Interviewer: What surface does the binder cover?

Designer: A helical face of an Hpt domain-containing protein from an uncultured Tateyamaria species, where hydrophobic side chains lie beside acidic ones. Every structure and outcome we discuss is a computed prediction, with no assay behind it.

Interviewer: The target sequence is: MTQDLIDTATYTELCDAMGADFVAELVNTFLEDAPNMIAALKLGASNGDVDAYRRAAHSIKSNAEVFGAAPLAKQAREMELTGLPVANPPIPTLEAIYADTVRCLRALRDA

The starting nanobody, numbered sequentially rather than by an antibody scheme, is: QVQLQESGGGLVQAGGSLRLSCAGSGRISSDQIIAWFRQAPGKEREFVSSISRGGKRPVYRDSVKGRFTIARDNAANAVYLQMNSLKPEDTAVYYCAALHFGNFLAYWGQGTQVTVSS

Backbone model:
């Protein structure tokens, strides 16, 4: 459900402060950027580039926090704090949460 | 780090035009959304217009659609708000703001006063 993936109080406060039309444009921008952030995360992992991996995780966390996307932000924060593991970085887990988050953000933008 | 400067405000009669500029200290990049907000005396700040990164998606508040146009000028490293057919209700301090990759709006500039006399 949207409330499980997005803290609607946070999203509503953002709309109240900035205007719903502008927040919709912020959502559009995030949806354009997030695939690139995830690709950067994957590239950092495949190259063994710990700094690139952490920077990508940080970007995903920071964007998710803007909208109140708490599960996505939590997963990204954990990846940022723990760094690139020797094996099996939890990118599939992040991608699954991201997919659900996208559906919820689109629903809120379009409401 | 990003410092925005609004300019182009002034006093104009109803029906007139003004062009506002939002320029940075040389650091406005095509990677930022630029938005204009306004605040009239005794009212809450409200969204006016925004332009996406790369300039492809302008957004306008309903009450200014058809009268205001936002555009990027990459050569000047600036964003412009052309305001035509101005009405007294457009009187406000106009602010620009920028958003960069996951950052919330960086900050509001000092604003530029627009006054539309009847």
């Amino acid at each position: 459900m949207t409330q499980d993936l997005i803290d609607t109080a946070t999203y509503t406060e953002l709309c109240d402060a900035m205007g719903a039309d502008f927040v919709a444009e912020l959502v559009n921008t995030f949806l354009e950027d997030a695939p690139n952030m995830i690709a950067a995360l994957k590239l950092g992992a495949s190259n063994g580039d710990v700094d690139a991996y952490r920077r990508a995780a940080h970007s995903i966390k920071s964007n998710a926090e803007v909208f109140g996307a708490a599960p996505l932000a939590k997963q990204a924060r954990e990846m940022e704090l723990t760094g690139l593991p020797v094996a099996n970085p939890p990118i599939p887990t992040l991608e699954a949460i991201y997919a659900d988050t996208v559906r919820c953000l689109r629903a809120l933008r379009d409401a | 780090q990003v410092q925005l400067q609004e300019s182009g405000g002034g006093l104009v009669q109803a029906g007139g035009s003004l062009r506002l500029s939002c320029a940075g200290s040389g650091r406005i990049s095509s990677d930022q959304i630029i938005a204009w907000f306004r605040q009239a005396p005794g009212k809450e700040r409200e969204f006016v217009s925004s332009i996406s990164r790369g300039g492809k998606r302008p957004v306008y508040r309903d009450s200014v659609k058809g009268r205001f146009t936002i555009a990027r000028d990459n050569a000047a490293n600036a964003v412009y708000l052309q305001m035509n057919s101005l009405k007294p209700e457009d009187t406000a301090v106009y602010y620009c703001a920028a958003l960069h990759f996951g950052n919330f709006l960086a900050y509001w500039g000092q604003g530029t006063q627009v006054t539309v006399s009847s």

How do they meet?

Designer: The binder's I33, A35, F37, F47 and S50 surround target F22. In CDR2, R53 and R57 form salt bridges with the target's acidic residues, while CDR3 contributes L99, F101 and F104. Each step edits the binder and is compared with the parent, the best design so far.

Interviewer: Do S to T at position 50 and F to Y at position 104 improve binding?

Designer: No, predicted binding is far worse. In the parent, S50 rests against target F22, and F104 against target L14 and V66. The variant has no reliable pose. An added methyl might crowd F22, or a hydroxyl might suit the hydrophobic patch poorly, but I can't separate the two.

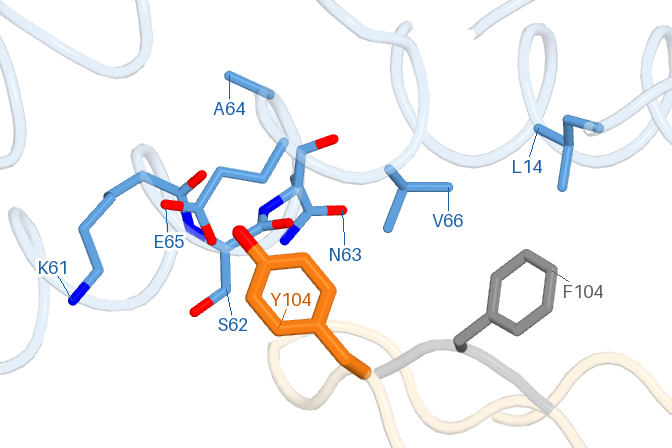
F to Y at position 104, overlaid on the parent's pose near target L14 and V66, with the old side chain gray, the new one orange and target residues blue. Only one of the repeated predictions is pictured each time, with dashes for its possible hydrogen bonds; a bond that most other predictions lack is treated as absent in the text.

Interviewer: Tell me whether R to E at position 53, with G to A at position 102, affects binding.

Designer: It seems to: modelled binding weakens sharply. R53 lies on target T29 and pairs with E32 and D33, while G102 in CDR3 only grazes target S62, N63 and V66. No dependable pose remains. Placing an acid beside two acids is a likely problem, though the alanine may also restrict the loop.

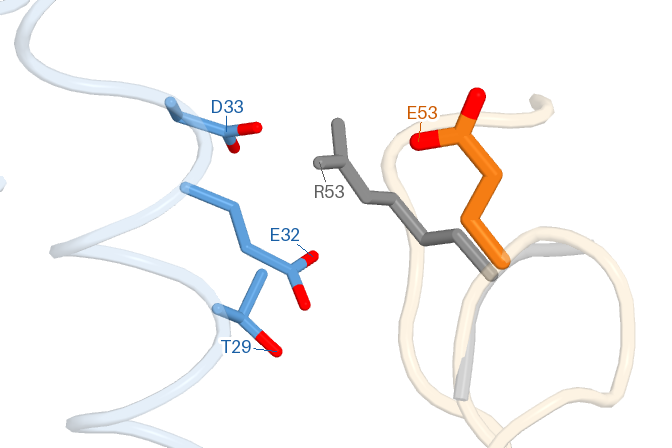
R to E at position 53, overlaid on the parent's pose beside target T29, E32 and D33.

Interviewer: Tighter or looser after L to F at position 99?

Designer: Much tighter, by prediction. The leucine touches target L26, whereas the phenylalanine reaches M18 and F22. Two backbone hydrogen bonds also appear, from binder F101 to target N63 and from binder G102 to target S59. The flat ring probably fits the hydrophobic patch better and helps seat CDR3. This becomes the parent.

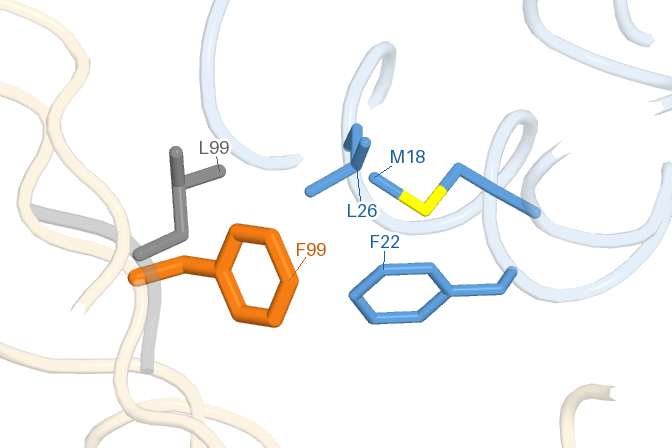
L to F at position 99, with target M18, F22 and L26.

Interviewer: Would S to F at position 50 bind more weakly than that parent, or more strongly?

Designer: Far more weakly, the prediction says. The ring extends serine's contact with target F22 to E25 and L26, but the binder shifts. Although its R61 gains a salt bridge to target D21, I33 leaves F22 and T29, and R53 also leaves T29. There seems to be too little room here for a ring.

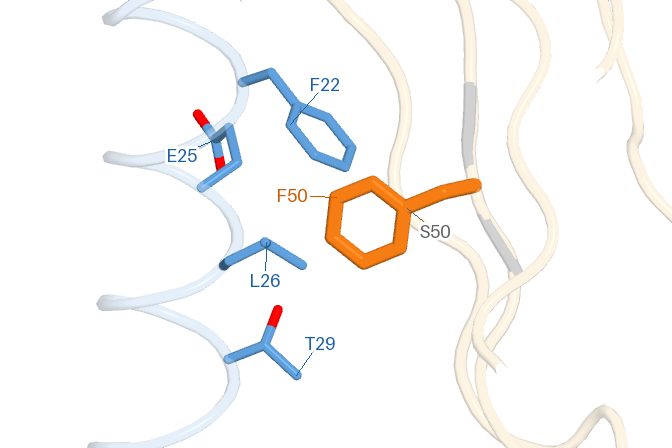
S to F at position 50, with the parent overlaid on the new pose near target F22, E25, L26 and T29.

Interviewer: Does binding survive I to L at position 33 and F to A at position 104 intact?

Designer: No, it is predicted to weaken. In CDR1, position 33 trades target T29 for E25 and L26 while keeping F22. F104, which in this parent covers target L26 and V66, becomes an alanine with no lasting contact, and F101 loses its hydrogen bond to target N63. I suspect the missing ring, though both edits could matter.

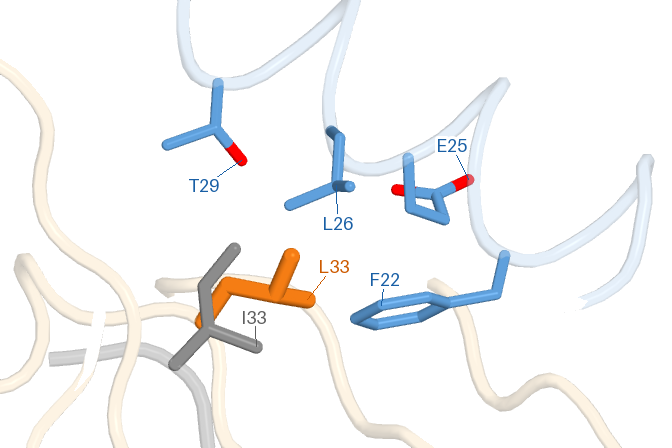
I to L at position 33, with target F22, E25, L26 and T29.

Interviewer: Is F to W at position 99, with F to G at position 101, favourable?

Designer: No, strongly unfavourable in the prediction. Tryptophan touches target L26 instead of M18 and F22. Glycine gives up F101's packing on target L26 and T29, and both CDR3 backbone hydrogen bonds disappear. An oversized ring and an emptied, more flexible position could each unsettle the loop.

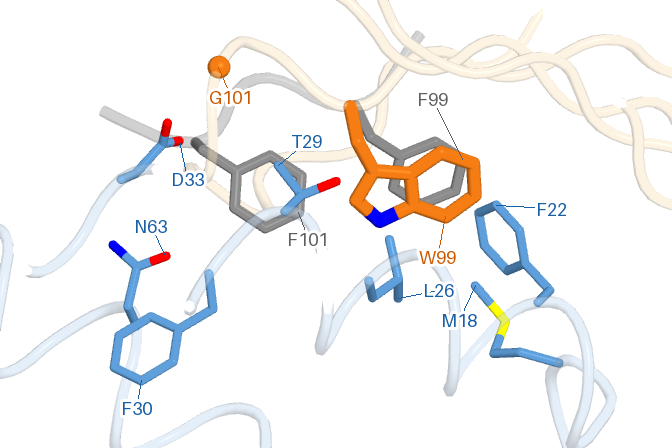
F to W at position 99 and F to G at position 101, with target residues including M18, F22, L26, T29 and N63.

Interviewer: Does F to A at position 101, alone, improve binding?

Designer: No, it makes predicted binding worse. Alanine still touches target T29 but loses L26, and the hydrogen bonds to target N63 and S59 go too. Alanine has the same backbone groups, so the ring presumably helps hold them in position.

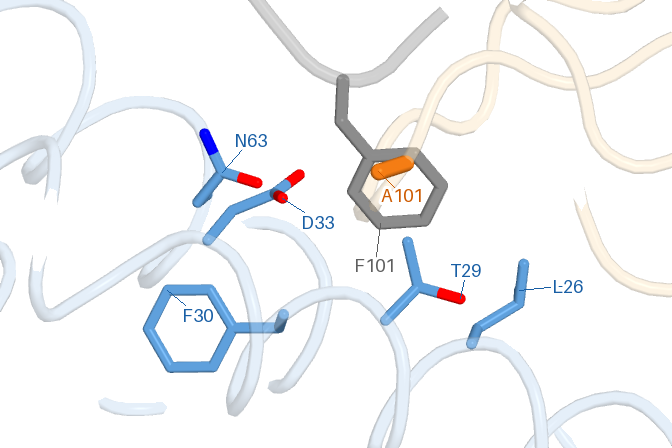
F to A at position 101, with target L26, T29, F30, D33 and N63.

Interviewer: Do R to K at position 57 and F to L at position 104 affect binding?

Designer: They seem to: expected binding falls steeply. The parent's R57 bridges target E25 and E32, and its F104 contacts target L26 and V66, but the variant has no trustworthy pose. Lysine keeps the charge and leucine the hydrophobicity, so reach or shape may matter at either site.

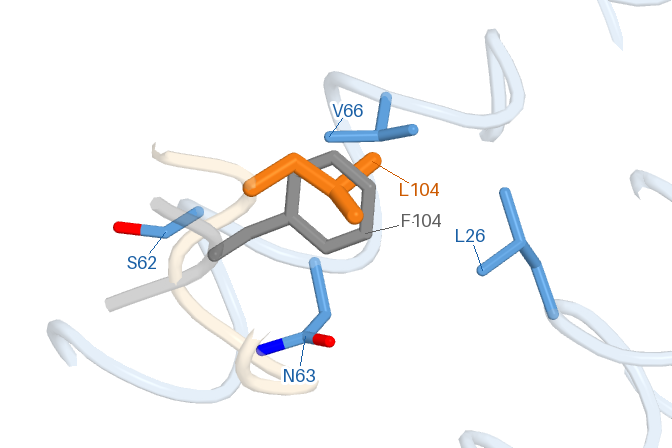
F to L at position 104, overlaid on the parent's pose near target L26, S62, N63 and V66.

Interviewer: Tighter or looser after S to P at position 50 and S to G at position 52?

Designer: Predicted to be much looser. S50 contacts target F22 and S52 just brushes target E25; with the edits, the pose is uncertain. Proline removes a backbone hydrogen-bond donor and glycine adds flexibility, so either could disturb CDR2.

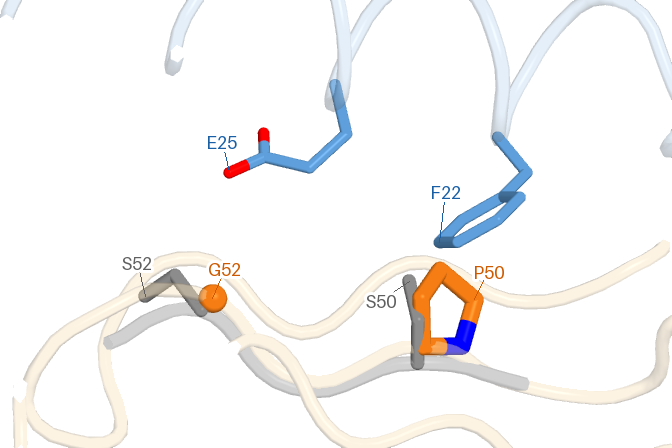
S to P at position 50 and S to G at position 52, overlaid on the parent's pose beside target F22 and E25.

Interviewer: Would I to V at position 33, with R to H at position 53, be weaker or stronger?

Designer: Much weaker, as modelled. Valine keeps target F22 but loses T29. Histidine, shorter than arginine and mostly uncharged, holds neither T29 nor the salt bridges to target E32 and D33. Losing those bridges plausibly hurts, but the smaller valine may contribute.

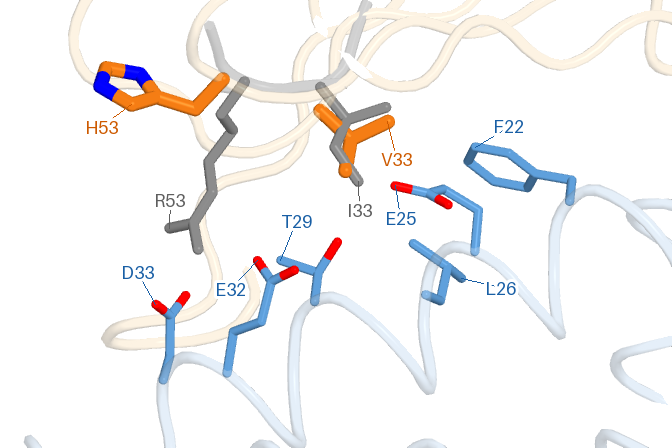
I to V at position 33 and R to H at position 53, with target F22, T29, E32 and D33 among the residues drawn.

Interviewer: Does binding survive Q to N at position 32 and I to L at position 33?

Designer: Yes, and it is predicted to improve greatly. Neither residue at 32 makes a stable target contact. L33 again exchanges target T29 for E25 and L26, keeping F22. Binder F99 adds target L26, and F104 now packs against target S62 and forms a backbone hydrogen bond to it. Leucine's different branching may fit the helix better, which would point to F104's removal as the earlier problem, but N32 could also reshape CDR1. Both edits enter the new parent.

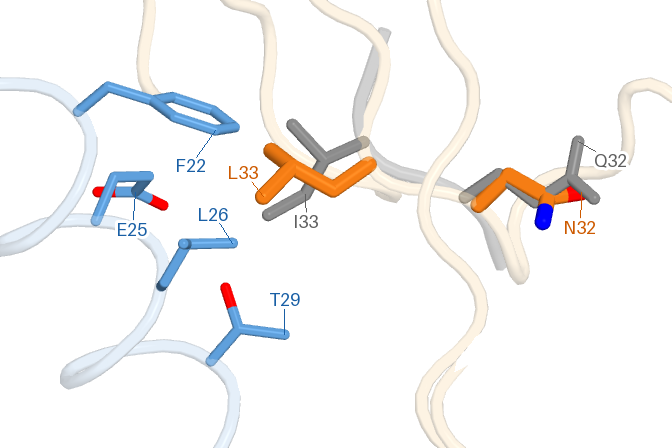
Q to N at position 32 and I to L at position 33, with target F22, E25, L26 and T29.

Interviewer: Are N to D at position 103 and A to L at position 106 favourable?

Designer: No, the prediction is very unfavourable. N103 lies against target H58, whereas aspartate merely skims S59. Position 106 has no steady contact before or after. Binder F101 loses target F30, and F104 its bond to S62. The new charge might displace CDR3, though an indirect effect of leucine is possible.

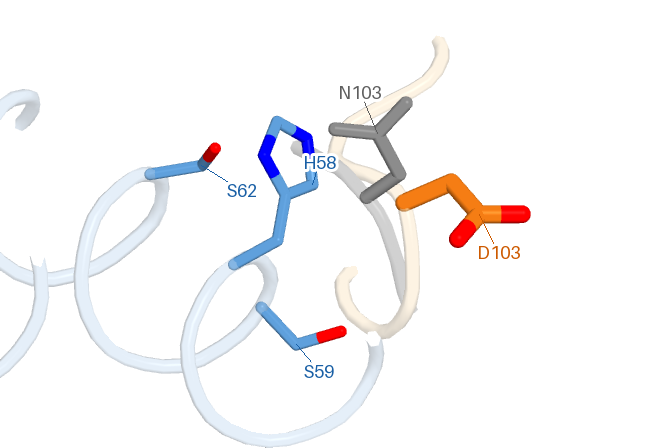
N to D at position 103, with target H58, S59 and S62.

Interviewer: Does R to V at position 57 improve binding?

Designer: No, computed binding is far worse. Both salt bridges, to target E25 and E32, vanish, and valine hardly reaches E25. Over in CDR3, N103 loses target H58 and F104 its bond to S62. This single edit suggests that the long, positive side chain steadies the wider interface.

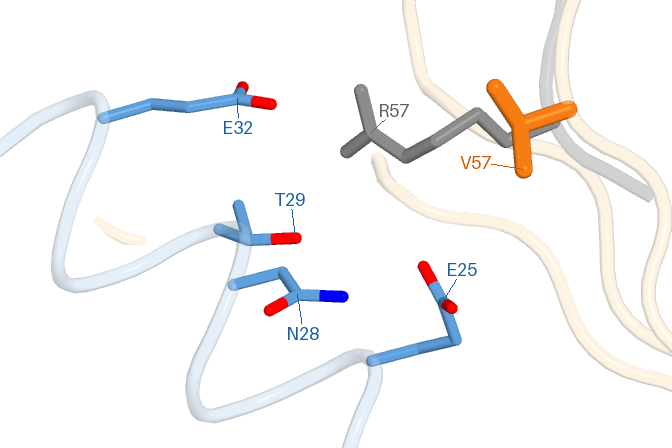
R to V at position 57, with target E25, N28, T29 and E32.

Interviewer: Tell me whether F to T at position 101 affects binding.

Designer: It seems to: predicted binding drops a long way. Here F101 spans target L26, T29 and F30. Threonine keeps just T29 and the backbone bond to target N63, while binder N103 and F104 come off target H58 and S62. As with alanine, a small side chain apparently can't replace the ring's hydrophobic packing.

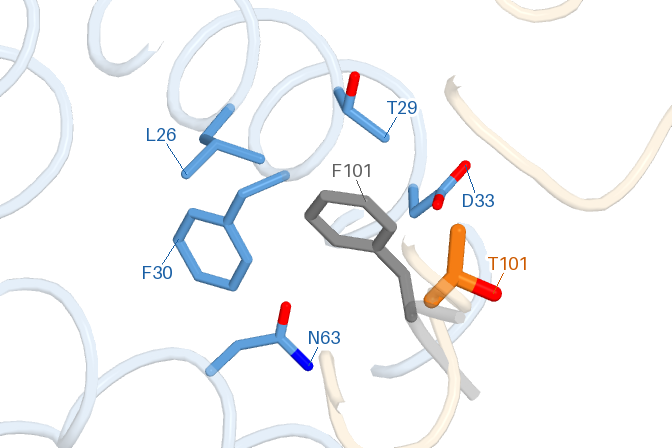
F to T at position 101, with target L26, T29, F30, D33 and N63.

Interviewer: Tighter or looser after D to F at position 31 and F to G at position 104?

Designer: Far looser, in the model. Position 31, in CDR1, makes no consistent contact either way. Glycine gives up F104's packing on target S62, N63 and V66, along with its hydrogen bond. Some contacts form elsewhere, but binder F37 loses target M18 and R53 its bridge to E32. Removing the ring is the likelier cause, though it isn't isolated.

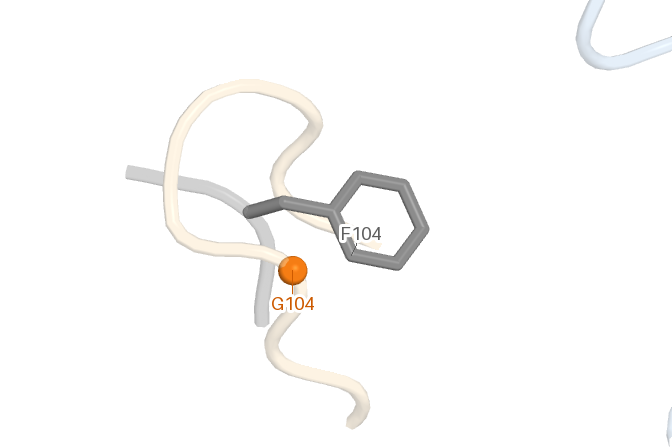
F to G at position 104, with the parent overlaid on the new pose and no target residue near enough to draw.

Interviewer: Would F to T at position 101, combined with A to L at position 106, be weaker or stronger than the parent?

Designer: Weaker, by prediction, though less drastically than threonine alone. T101 keeps target T29 and N63 and adds a hydrogen bond to D33, but lacks the ring's contacts with L26 and F30. Unlike alanine, L106 reaches target M18 and F22, while binder F99 leaves them. The leucine may compensate partly, but appears to compete with F99 for that patch.

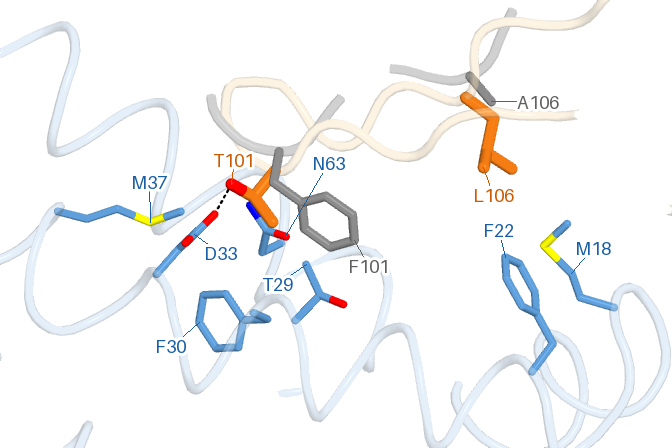
F to T at position 101 and A to L at position 106, with target residues including M18, F22, T29, F30 and D33.

Interviewer: Which design is best overall?

Designer: The one carrying L to F at position 99, Q to N at position 32 and I to L at position 33. It is predicted to bind far better than the start, with a confidently modelled interface.

Its sequence is: QVQLQESGGGLVQAGGSLRLSCAGSGRISSDNLIAWFRQAPGKEREFVSSISRGGKRPVYRDSVKGRFTIARDNAANAVYLQMNSLKPEDTAVYYCAAFHFGNFLAYWGQGTQVTVSS

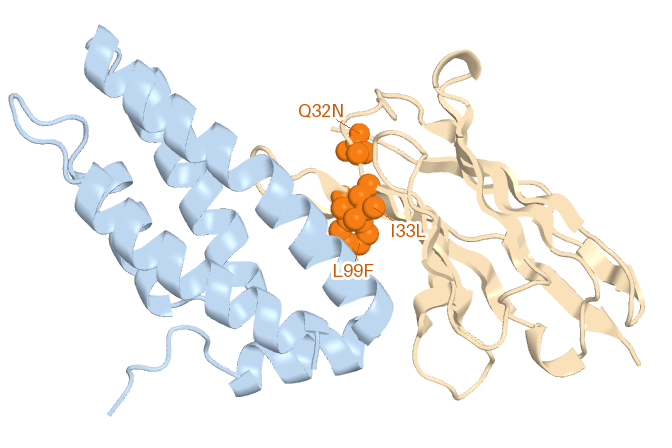
The final complex, with the target pale blue, the binder pale orange and side chains that differ from the start as orange spheres.

Interviewer: So what does this target want from a binder?

Designer: The predictions favour hydrophobic cover for target M18, F22 and L26, supplied by binder F99 and L33, the latter alongside N32, with support from A35, F37 and F47. A small serine suits position 50. The target's E25, E32 and D33 call for long, positive side chains, here R53 and R57. In CDR3, the predictions favour phenylalanine at 101 over target L26, T29 and F30, and at 104 over S62, N63 and V66, with backbone hydrogen bonds to S59, S62 and N63.

They argue against bulk at 50, shrinking the CDR3 rings and giving up the arginines. Acids at 53 or 103 also look risky, though each comes paired with another edit. Even conservative edits deserve caution, because the fit seems to depend on shape as well as chemistry.